# Designing a nanobody against a YopX domain protein

The target is a YopX protein domain-containing protein: MKIGTDKNGKEIKIGDVLLYRELVGTEVEDEGDEVEYEEFDHYIQVLEKDNEVIVCDLDSDEWWFLHQFSFSDYKIVSDY

The starting nanobody, numbered sequentially like the target: EVQLVESGGGLVQAGGSLRLSCVASGITVSNDHMAWYRQPPGNERDWVATITKTQTFYADSVKGRFTVSRDNAKNTLYLQMNSLEPEDTATYYCWDPNSNIWGQGTLVTVSS

Predicted structure:
């Protein structure tokens, strides 16, 4: 079963962990219209559950069925 | 510095059992998402099991035979392996995605 590809075109397999590093800009009023950026790391893992493939967020433990999820912003980080 | 050290591997007969340990330092296993992977000889590293804050997950090939758990007092992740088959022969690794640290691995050989 084909799972998908990460943002670099690398094929994803069961058990892979992927990372999306979100940069969020916030205006800093005390310094004029300057924007400060924070990094938020979003880790997911492709898993098996009840004979289905799911994607689980490793911080929230929320999960989705594979067809409900897009890997376009994610990079595999479980490779060695 | 984060370190993960696997142990408990060895030679076992088919149908037997082993318990692998992964002792962590520099992180707290009770608050982290941890996984076991294995690399059969001459093959790619395959996912085995994951423990999250609330759930455990298993690859279909090991479901019902393997159990992942934690011991917070010892800062240790475990993999209990029952009903071992020759196809379970591999070097087993624990992994922490947040630090991107792998252990050195522990070899499990299951003879027929």
């Amino acid at each position: 079963m084909k799972i998908g590809t990460d943002k670099n075109g690398k094929e994803i397999k069961i058990g892979d962990v992927l990372l999306y590093r979100e940069l969020v800009g916030t205006e800093v009023e005390d310094e004029g219209d300057e924007v400060e950026y924070e990094e938020f790391d979003h880790y997911i893992q492709v898993l098996e559950k009840d004979n289905e493939v799911i994607v689980c967020d490793l911080d929230s433990d929320e999960w989705w069925f594979l067809h409900q999820f897009s890997f376009s912003d994610y990079k595999i980080v479980s490779d060695y | 510095e984060v370190q993960l050290v696997e142990s408990g591997g060895g030679l076992v007969q088919a149908g037997g059992s082993l318990r692998l340990s992964c002792v962590a330092s520099g992180i707290t296993v009770s608050n982290d998402h941890m996984a076991w992977y294995r690399q059969p000889p001459g093959n790619e590293r395959d996912w085995v099991a994951t423990i999250t804050k609330t759930q455990t997950f298993y690859a279909d090939s090991v479901k019902g035979r393997f159990t992942v758990s934690r011991d917070n007092a010892k800062n240790t992740l475990y993999l209990q392996m029952n009903s071992l088959e020759p196809e379970d022969t591999a070097t087993y690794y624990c992994w922490d995605p947040n630090s991107n640290i792998w252990g050195q691995g522990t070899l499990v050989t299951v003879s027929s």

All structures and outcomes here are computed, with no affinity measured.

## Step 1: K53F and T54R

What do two bulky side chains do in the nanobody's CDR2 loop?

Prediction: The pair is computed to be neutral, so the starting design remains the reference. T54 hydrogen-bonds to target D61 through both backbone and side chain, whereas R54 only grazes it. F53 loses lysine's faint contact with target D59 and D61. The bonds from position 54 appear dispensable.

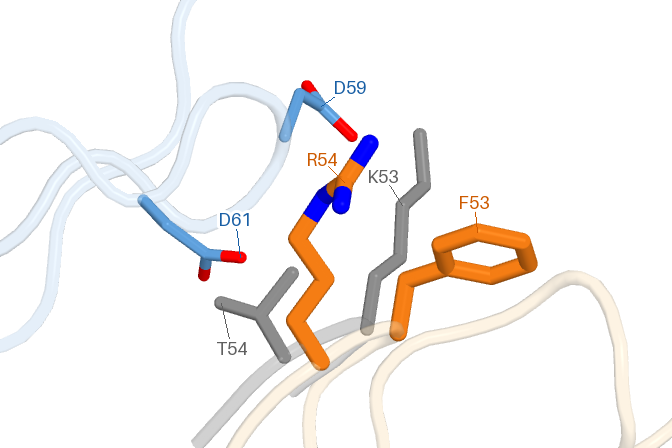
K53F and T54R near target D59 and D61, with old side chains gray, new ones orange and target residues blue. Here and below, any dashes link polar atoms that lie close in one sampled model; a bond that most other predictions lack is treated as absent in the text.

## Step 2: T52I and F57E

Can CDR2 trade a hydroxyl for a hydrocarbon, and a ring for an acid?

Prediction: These mutations are expected to hurt badly, and the complex cannot be modelled reliably. In the reference, T52 hydrogen-bonds to target D61, and F57 lies against target L47, I54 and C56. Isoleucine cannot make that bond, and glutamate would bring charge to a hydrophobic patch. Either could be responsible.

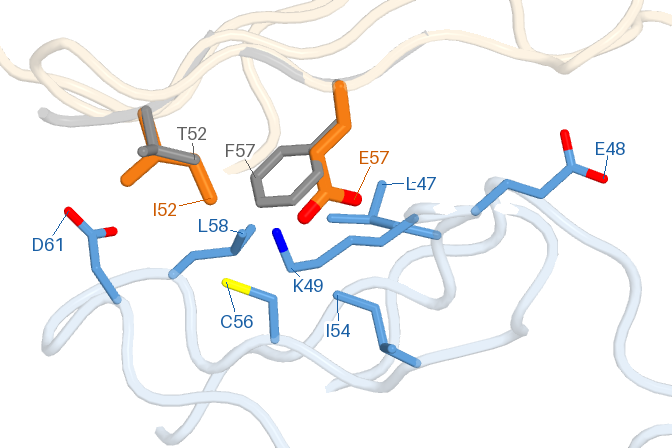
T52I and F57E, overlaid on the reference pose, near target L47, I54, C56 and D61.

## Step 3: K53N and Q55D

How does a more acidic CDR2 fare?

Prediction: The change is computed to be unfavorable. D55 forms a salt bridge with target K49, where glutamine only brushed target D61 and W63, and N53 stays peripheral. However, nanobody W47 loses its packing on target E48, and backbone bonds from R45 and T54 disappear. These losses may outweigh the new charge pairing.

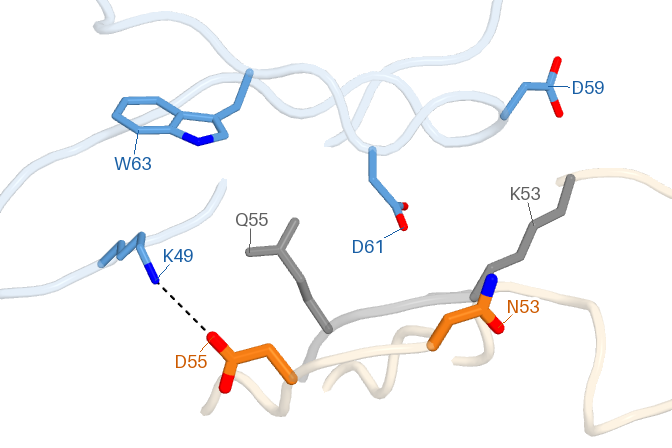
K53N and Q55D with target K49, D59, D61 and W63.

## Step 4: H33M and T50V

What if two polar contact residues become hydrophobic?

Prediction: Binding is predicted to diminish sharply, with no dependable pose. H33, in CDR1, normally rests on target L58, while T50, in CDR2, packs and hydrogen-bonds with target Q45. Valine keeps threonine's shape without its hydroxyl, which could leave that glutamine short of a partner, though M33 may contribute too.

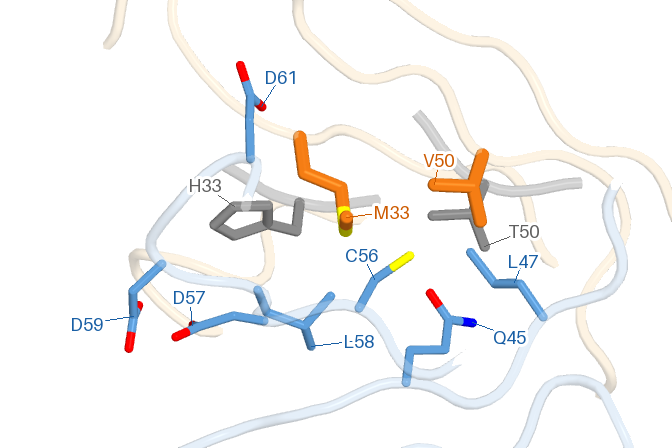
H33M and T50V near target Q45, L47 and L58.

## Step 5: F57G and N100K

What follows from removing CDR2's ring and adding a lysine to CDR3?

Prediction: The pair is computed to be strongly unfavorable. Glycine cannot cover the target's hydrophobic patch and only skims L47 and E48. K100 reaches target Y43, where asparagine grazed target V77, but the nanobody shifts. Its framework Y37 loses hydrogen bonds to target G15 and Q45, suggesting that the ring helps hold the whole binder in place.

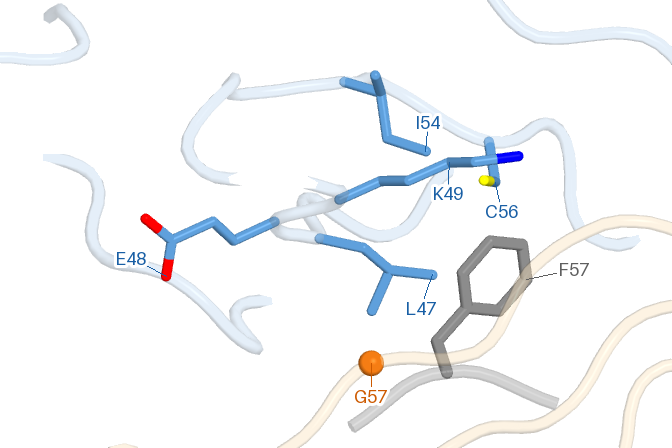
F57G beside target L47, E48, I54 and C56.

## Step 6: F57V and P97I

Can branched hydrophobic residues serve at 57 and in CDR3?

Prediction: They are expected to hurt severely, and no reliable pose emerges. Valine is probably too short to span target L47, I54 and C56 as phenylalanine does. Replacing P97, which sits on target V17, may also loosen CDR3.

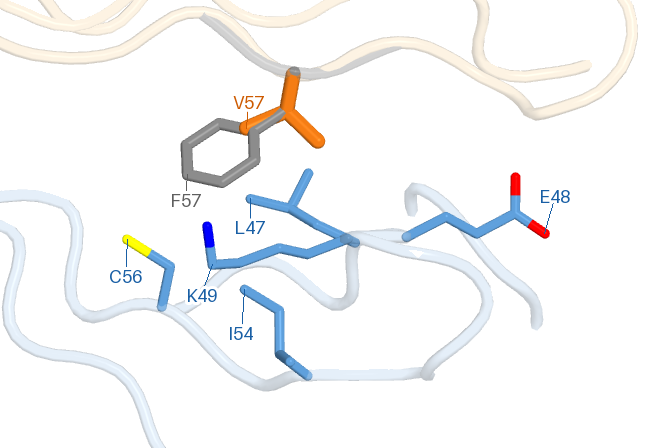
F57V, overlaid on the reference pose, beside target L47, I54 and C56.

## Step 7: T50F and N100D

How about a ring at 50 and an acid at 100?

Prediction: A large drop in binding is predicted, without a trustworthy pose. Phenylalanine cannot replace T50's hydrogen bond to target Q45 and may crowd the site. N100 makes little contact, but aspartate adds negative charge facing an already acidic target.

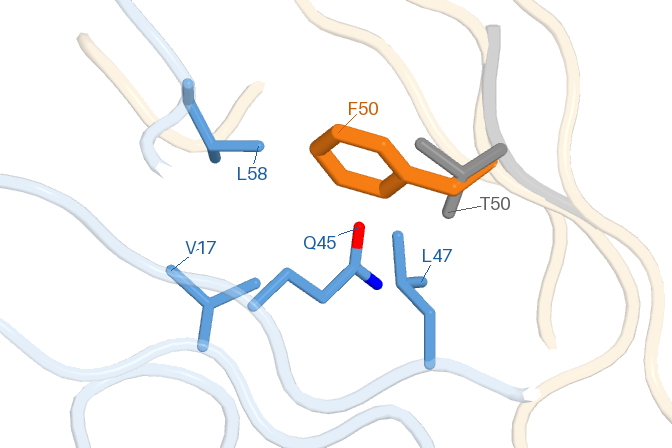
T50F, overlaid on the reference pose, near target V17, Q45, L47 and L58.

## Step 8: H33I and P97F

What happens with more hydrophobic side chains in CDR1 and CDR3?

Prediction: The net effect is computed to be negligible. I33 rests on target L58 as histidine did. F97 trades proline's contact with target V17 for Y43 and L58, while nanobody W95 loses its packing on target V77 and S78. The gains and losses may cancel.

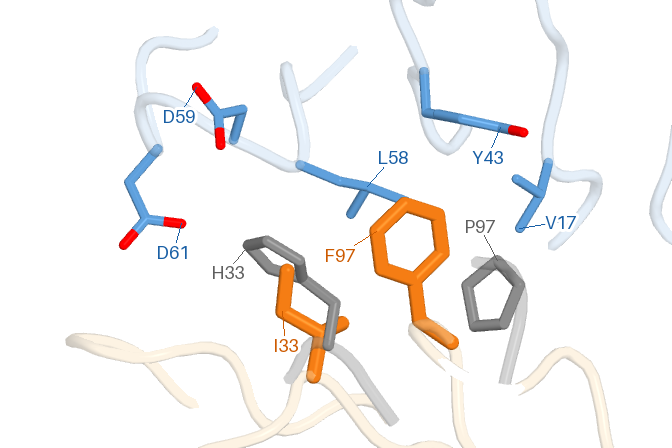
H33I and P97F with target V17, Y43 and L58.

## Step 9: K53R and P97R

How do two arginines fare against this acidic surface?

Prediction: They are expected neither to help nor to hurt. R97 leaves target V17 to lie along Y43 and L58 and form a salt bridge with D59. R53, like lysine, hardly engages the target. Nanobody R45 and T54 lose backbone bonds and W95 loses target V77, perhaps offsetting the bridge.

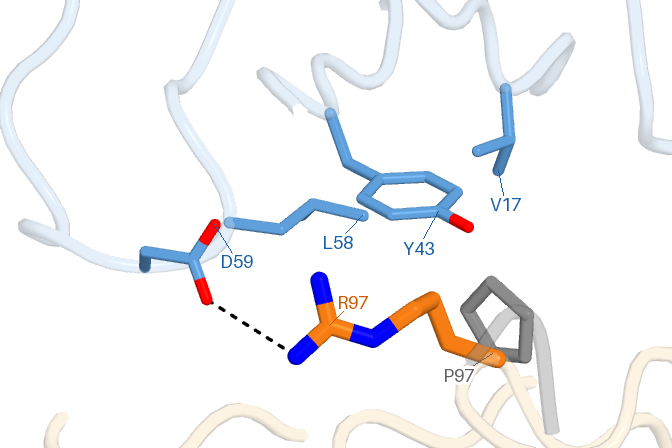
P97R with target V17, Y43, L58 and D59.

## Step 10: F57Y and N98I

What comes of a hydroxyl on the CDR2 ring and an isoleucine in CDR3?

Prediction: Together they are predicted to boost binding, and this design becomes the reference. Y57 keeps the ring against target L47 and I54, though no longer C56. I98 packs against target Y43, which asparagine only brushed. That added nonpolar contact is a plausible reason, but neither mutation is tested alone.

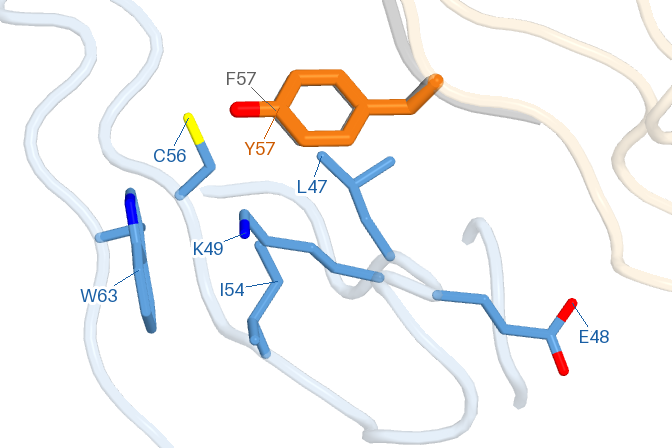
F57Y beside target L47, I54 and C56.

## Step 11: Y57F and Y58I

Do the two neighboring CDR2 tyrosines matter?

Prediction: Replacing them is computed to make little difference, so both stay. F57 covers target L47 and I54 just as tyrosine does, and position 58 remains on the fringe of target E48. The ring at 57 seems to matter more than its hydroxyl.

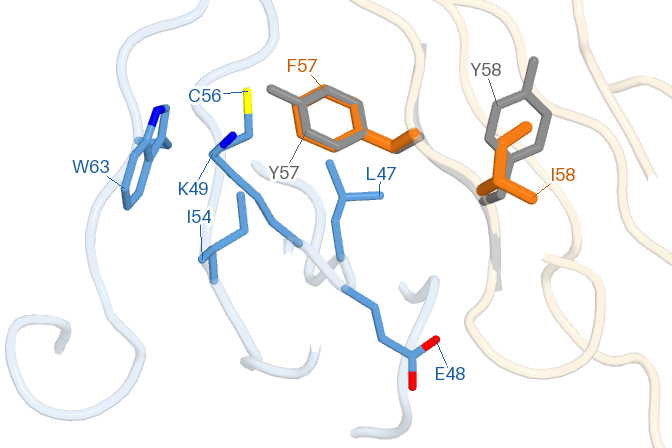
Y57F and Y58I near target L47, E48 and I54.

## Step 12: T54Y and W95S

What if CDR2 gains an aromatic residue while CDR3 loses one?

Prediction: Binding is predicted to stay about level. Y54 leans on target D61 instead of hydrogen-bonding to it. S95 gives up tryptophan's contacts with target V17, V77 and S78, while nanobody I98 picks up target L58. The contacts do not fully explain why losing so large a side chain is tolerated.

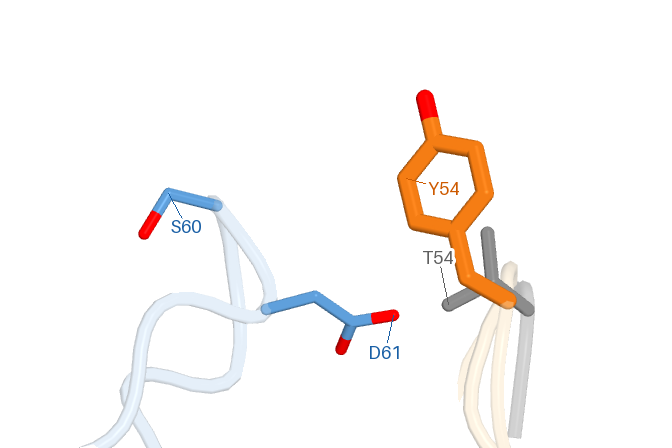
T54Y beside target S60 and D61.

## Step 13: T54V and Y57N

Can valine at 54 and asparagine at 57 stand in for the current residues?

Prediction: The combination is computed to be highly unfavorable, leaving the pose uncertain. Valine lacks the hydroxyl that bonds to target D61, but earlier replacements at 54 were tolerated. Suspicion therefore falls on N57, small and polar where a ring covered target L47 and I54.

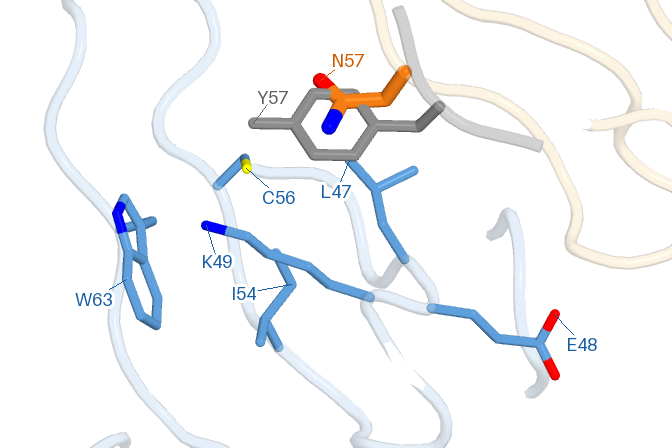
Y57N near target L47, I54 and C56.

## Step 14: T52F and N100Y

What do extra rings in CDR2 and CDR3 bring?

Prediction: They are expected to hurt a great deal. Y100 looks well placed, hydrogen-bonding to target Y43 and packing on Y43, V77 and Y80, far beyond asparagine's reach. But F52 exchanges threonine's bond to target D61 for packing on target D57 and L58, and framework R45 and W47 lose contacts. Bulk at 52 may unsettle the wider interface.

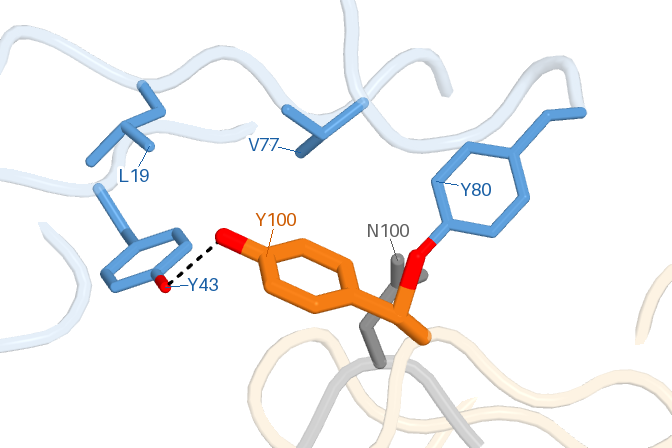
N100Y with target L19, Y43, V77 and Y80.

## Step 15: H33M and T50Q

Does a longer polar residue at 50 work alongside methionine at 33?

Prediction: This pair is predicted to diminish binding greatly. Q50 still hydrogen-bonds to target Q45 and also touches L47. M33 keeps the packing on target L58 but loses the bond that histidine makes to its backbone in this reference, and nanobody R45 slips off target Y80. These modest changes do not clearly explain so large a drop.

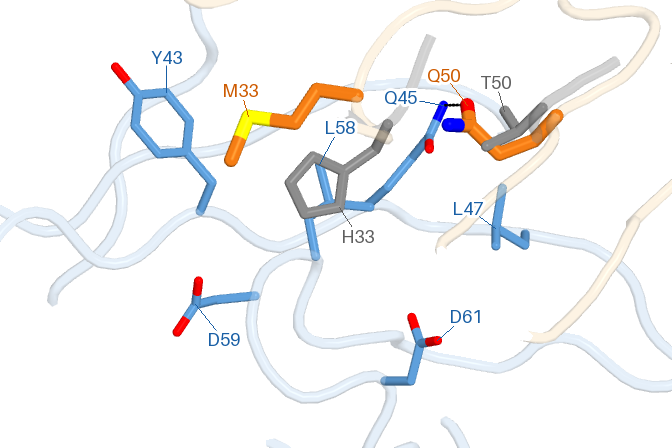
H33M and T50Q with target Q45, L47 and L58.

## Step 16: T50S and P97M

What about a smaller hydroxyl residue at 50 and a flexible one at 97?

Prediction: The result is computed to be unfavorable. Serine keeps the hydrogen bond to target Q45 but loses the packing, presumably for lack of threonine's methyl group. M97 touches target Y43 and L58 instead of V17 and L58, and nanobody W95 loses target V77 and S78. Similar changes around F97 were tolerated, which points tentatively to serine.

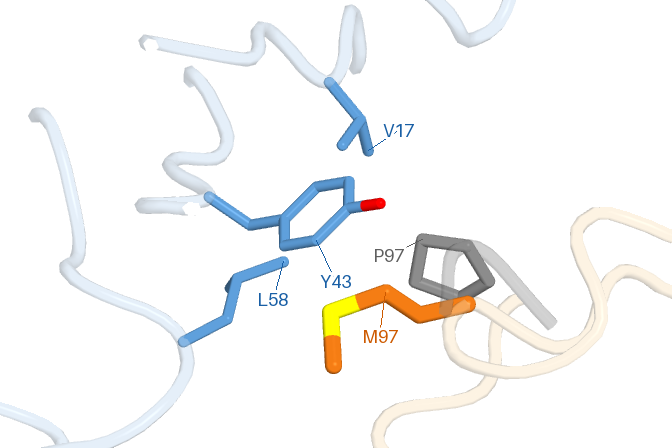
P97M with target V17, Y43 and L58.

## Step 17: P97R and N100G

How does arginine at 97 behave with glycine at 100?

Prediction: The pair is expected to help, and it becomes the reference. R97 gives up proline's contact with target V17, but packs on Y43 and L58, hydrogen-bonds to the L58 backbone and forms a salt bridge with D59. G100 drops a marginal contact with target V77. Nanobody W102 gains a bond to the target's D79 backbone, while I98 leaves target Y43.

Glycine may let the loop settle around the arginine. Since P97R came out neutral with a different partner and reference in step 9, it cannot take sole credit.

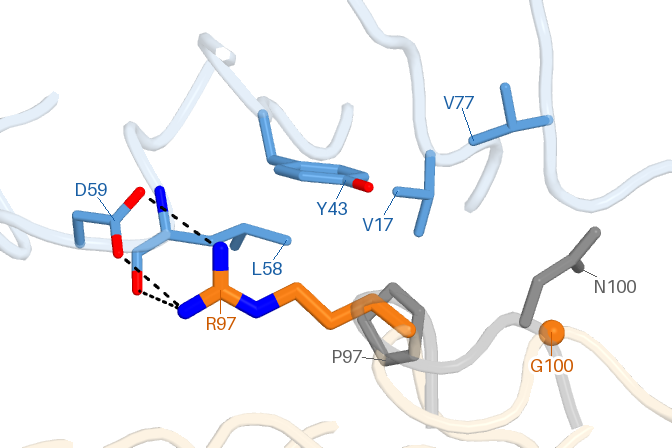
P97R and N100G with target Y43, L58, D59 and V77.

## The resulting design

The best design carries F57Y, P97R, N98I and N100G: EVQLVESGGGLVQAGGSLRLSCVASGITVSNDHMAWYRQPPGNERDWVATITKTQTYYADSVKGRFTVSRDNAKNTLYLQMNSLEPEDTATYYCWDRISGIWGQGTLVTVSS

It is predicted to bind far better than the starting nanobody, and its interface is modelled with confidence.

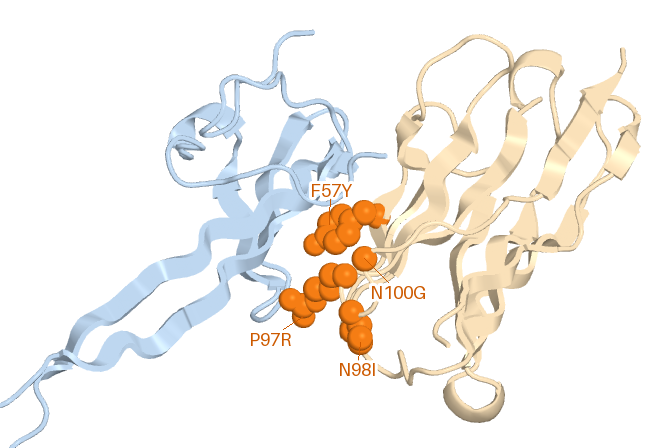
The whole complex, with the target pale blue, the nanobody pale orange and the mutated side chains as orange spheres.

## What this target wants

The predictions favor an aromatic ring, phenylalanine or tyrosine, at nanobody position 57, over target L47 and I54. They also favor threonine at 50 and 52, whose compact side chains hydrogen-bond to target Q45 and D61. Every variant with a small or acidic residue at 57, or without either threonine, fares worse, although each carries a second mutation.

In CDR3, the favored combination is arginine at 97, reaching target Y43, L58 and D59, with isoleucine at 98 and glycine at 100. Position 33 covers target L58 with histidine or isoleucine, while methionine appears only in poor variants. Nanobody positions 53, 54, 58 and 95 seem more forgiving.

The framework is never mutated but supplies much of the modelled interface. Its Y37 bonds to target G15 and Q45, W47 covers the hydrophobic surface around target I14 and L47, and E44 and K63 pair with target K13 and D50. The predictions favor preserving these contacts and avoiding added bulk or salt bridges that come at their expense.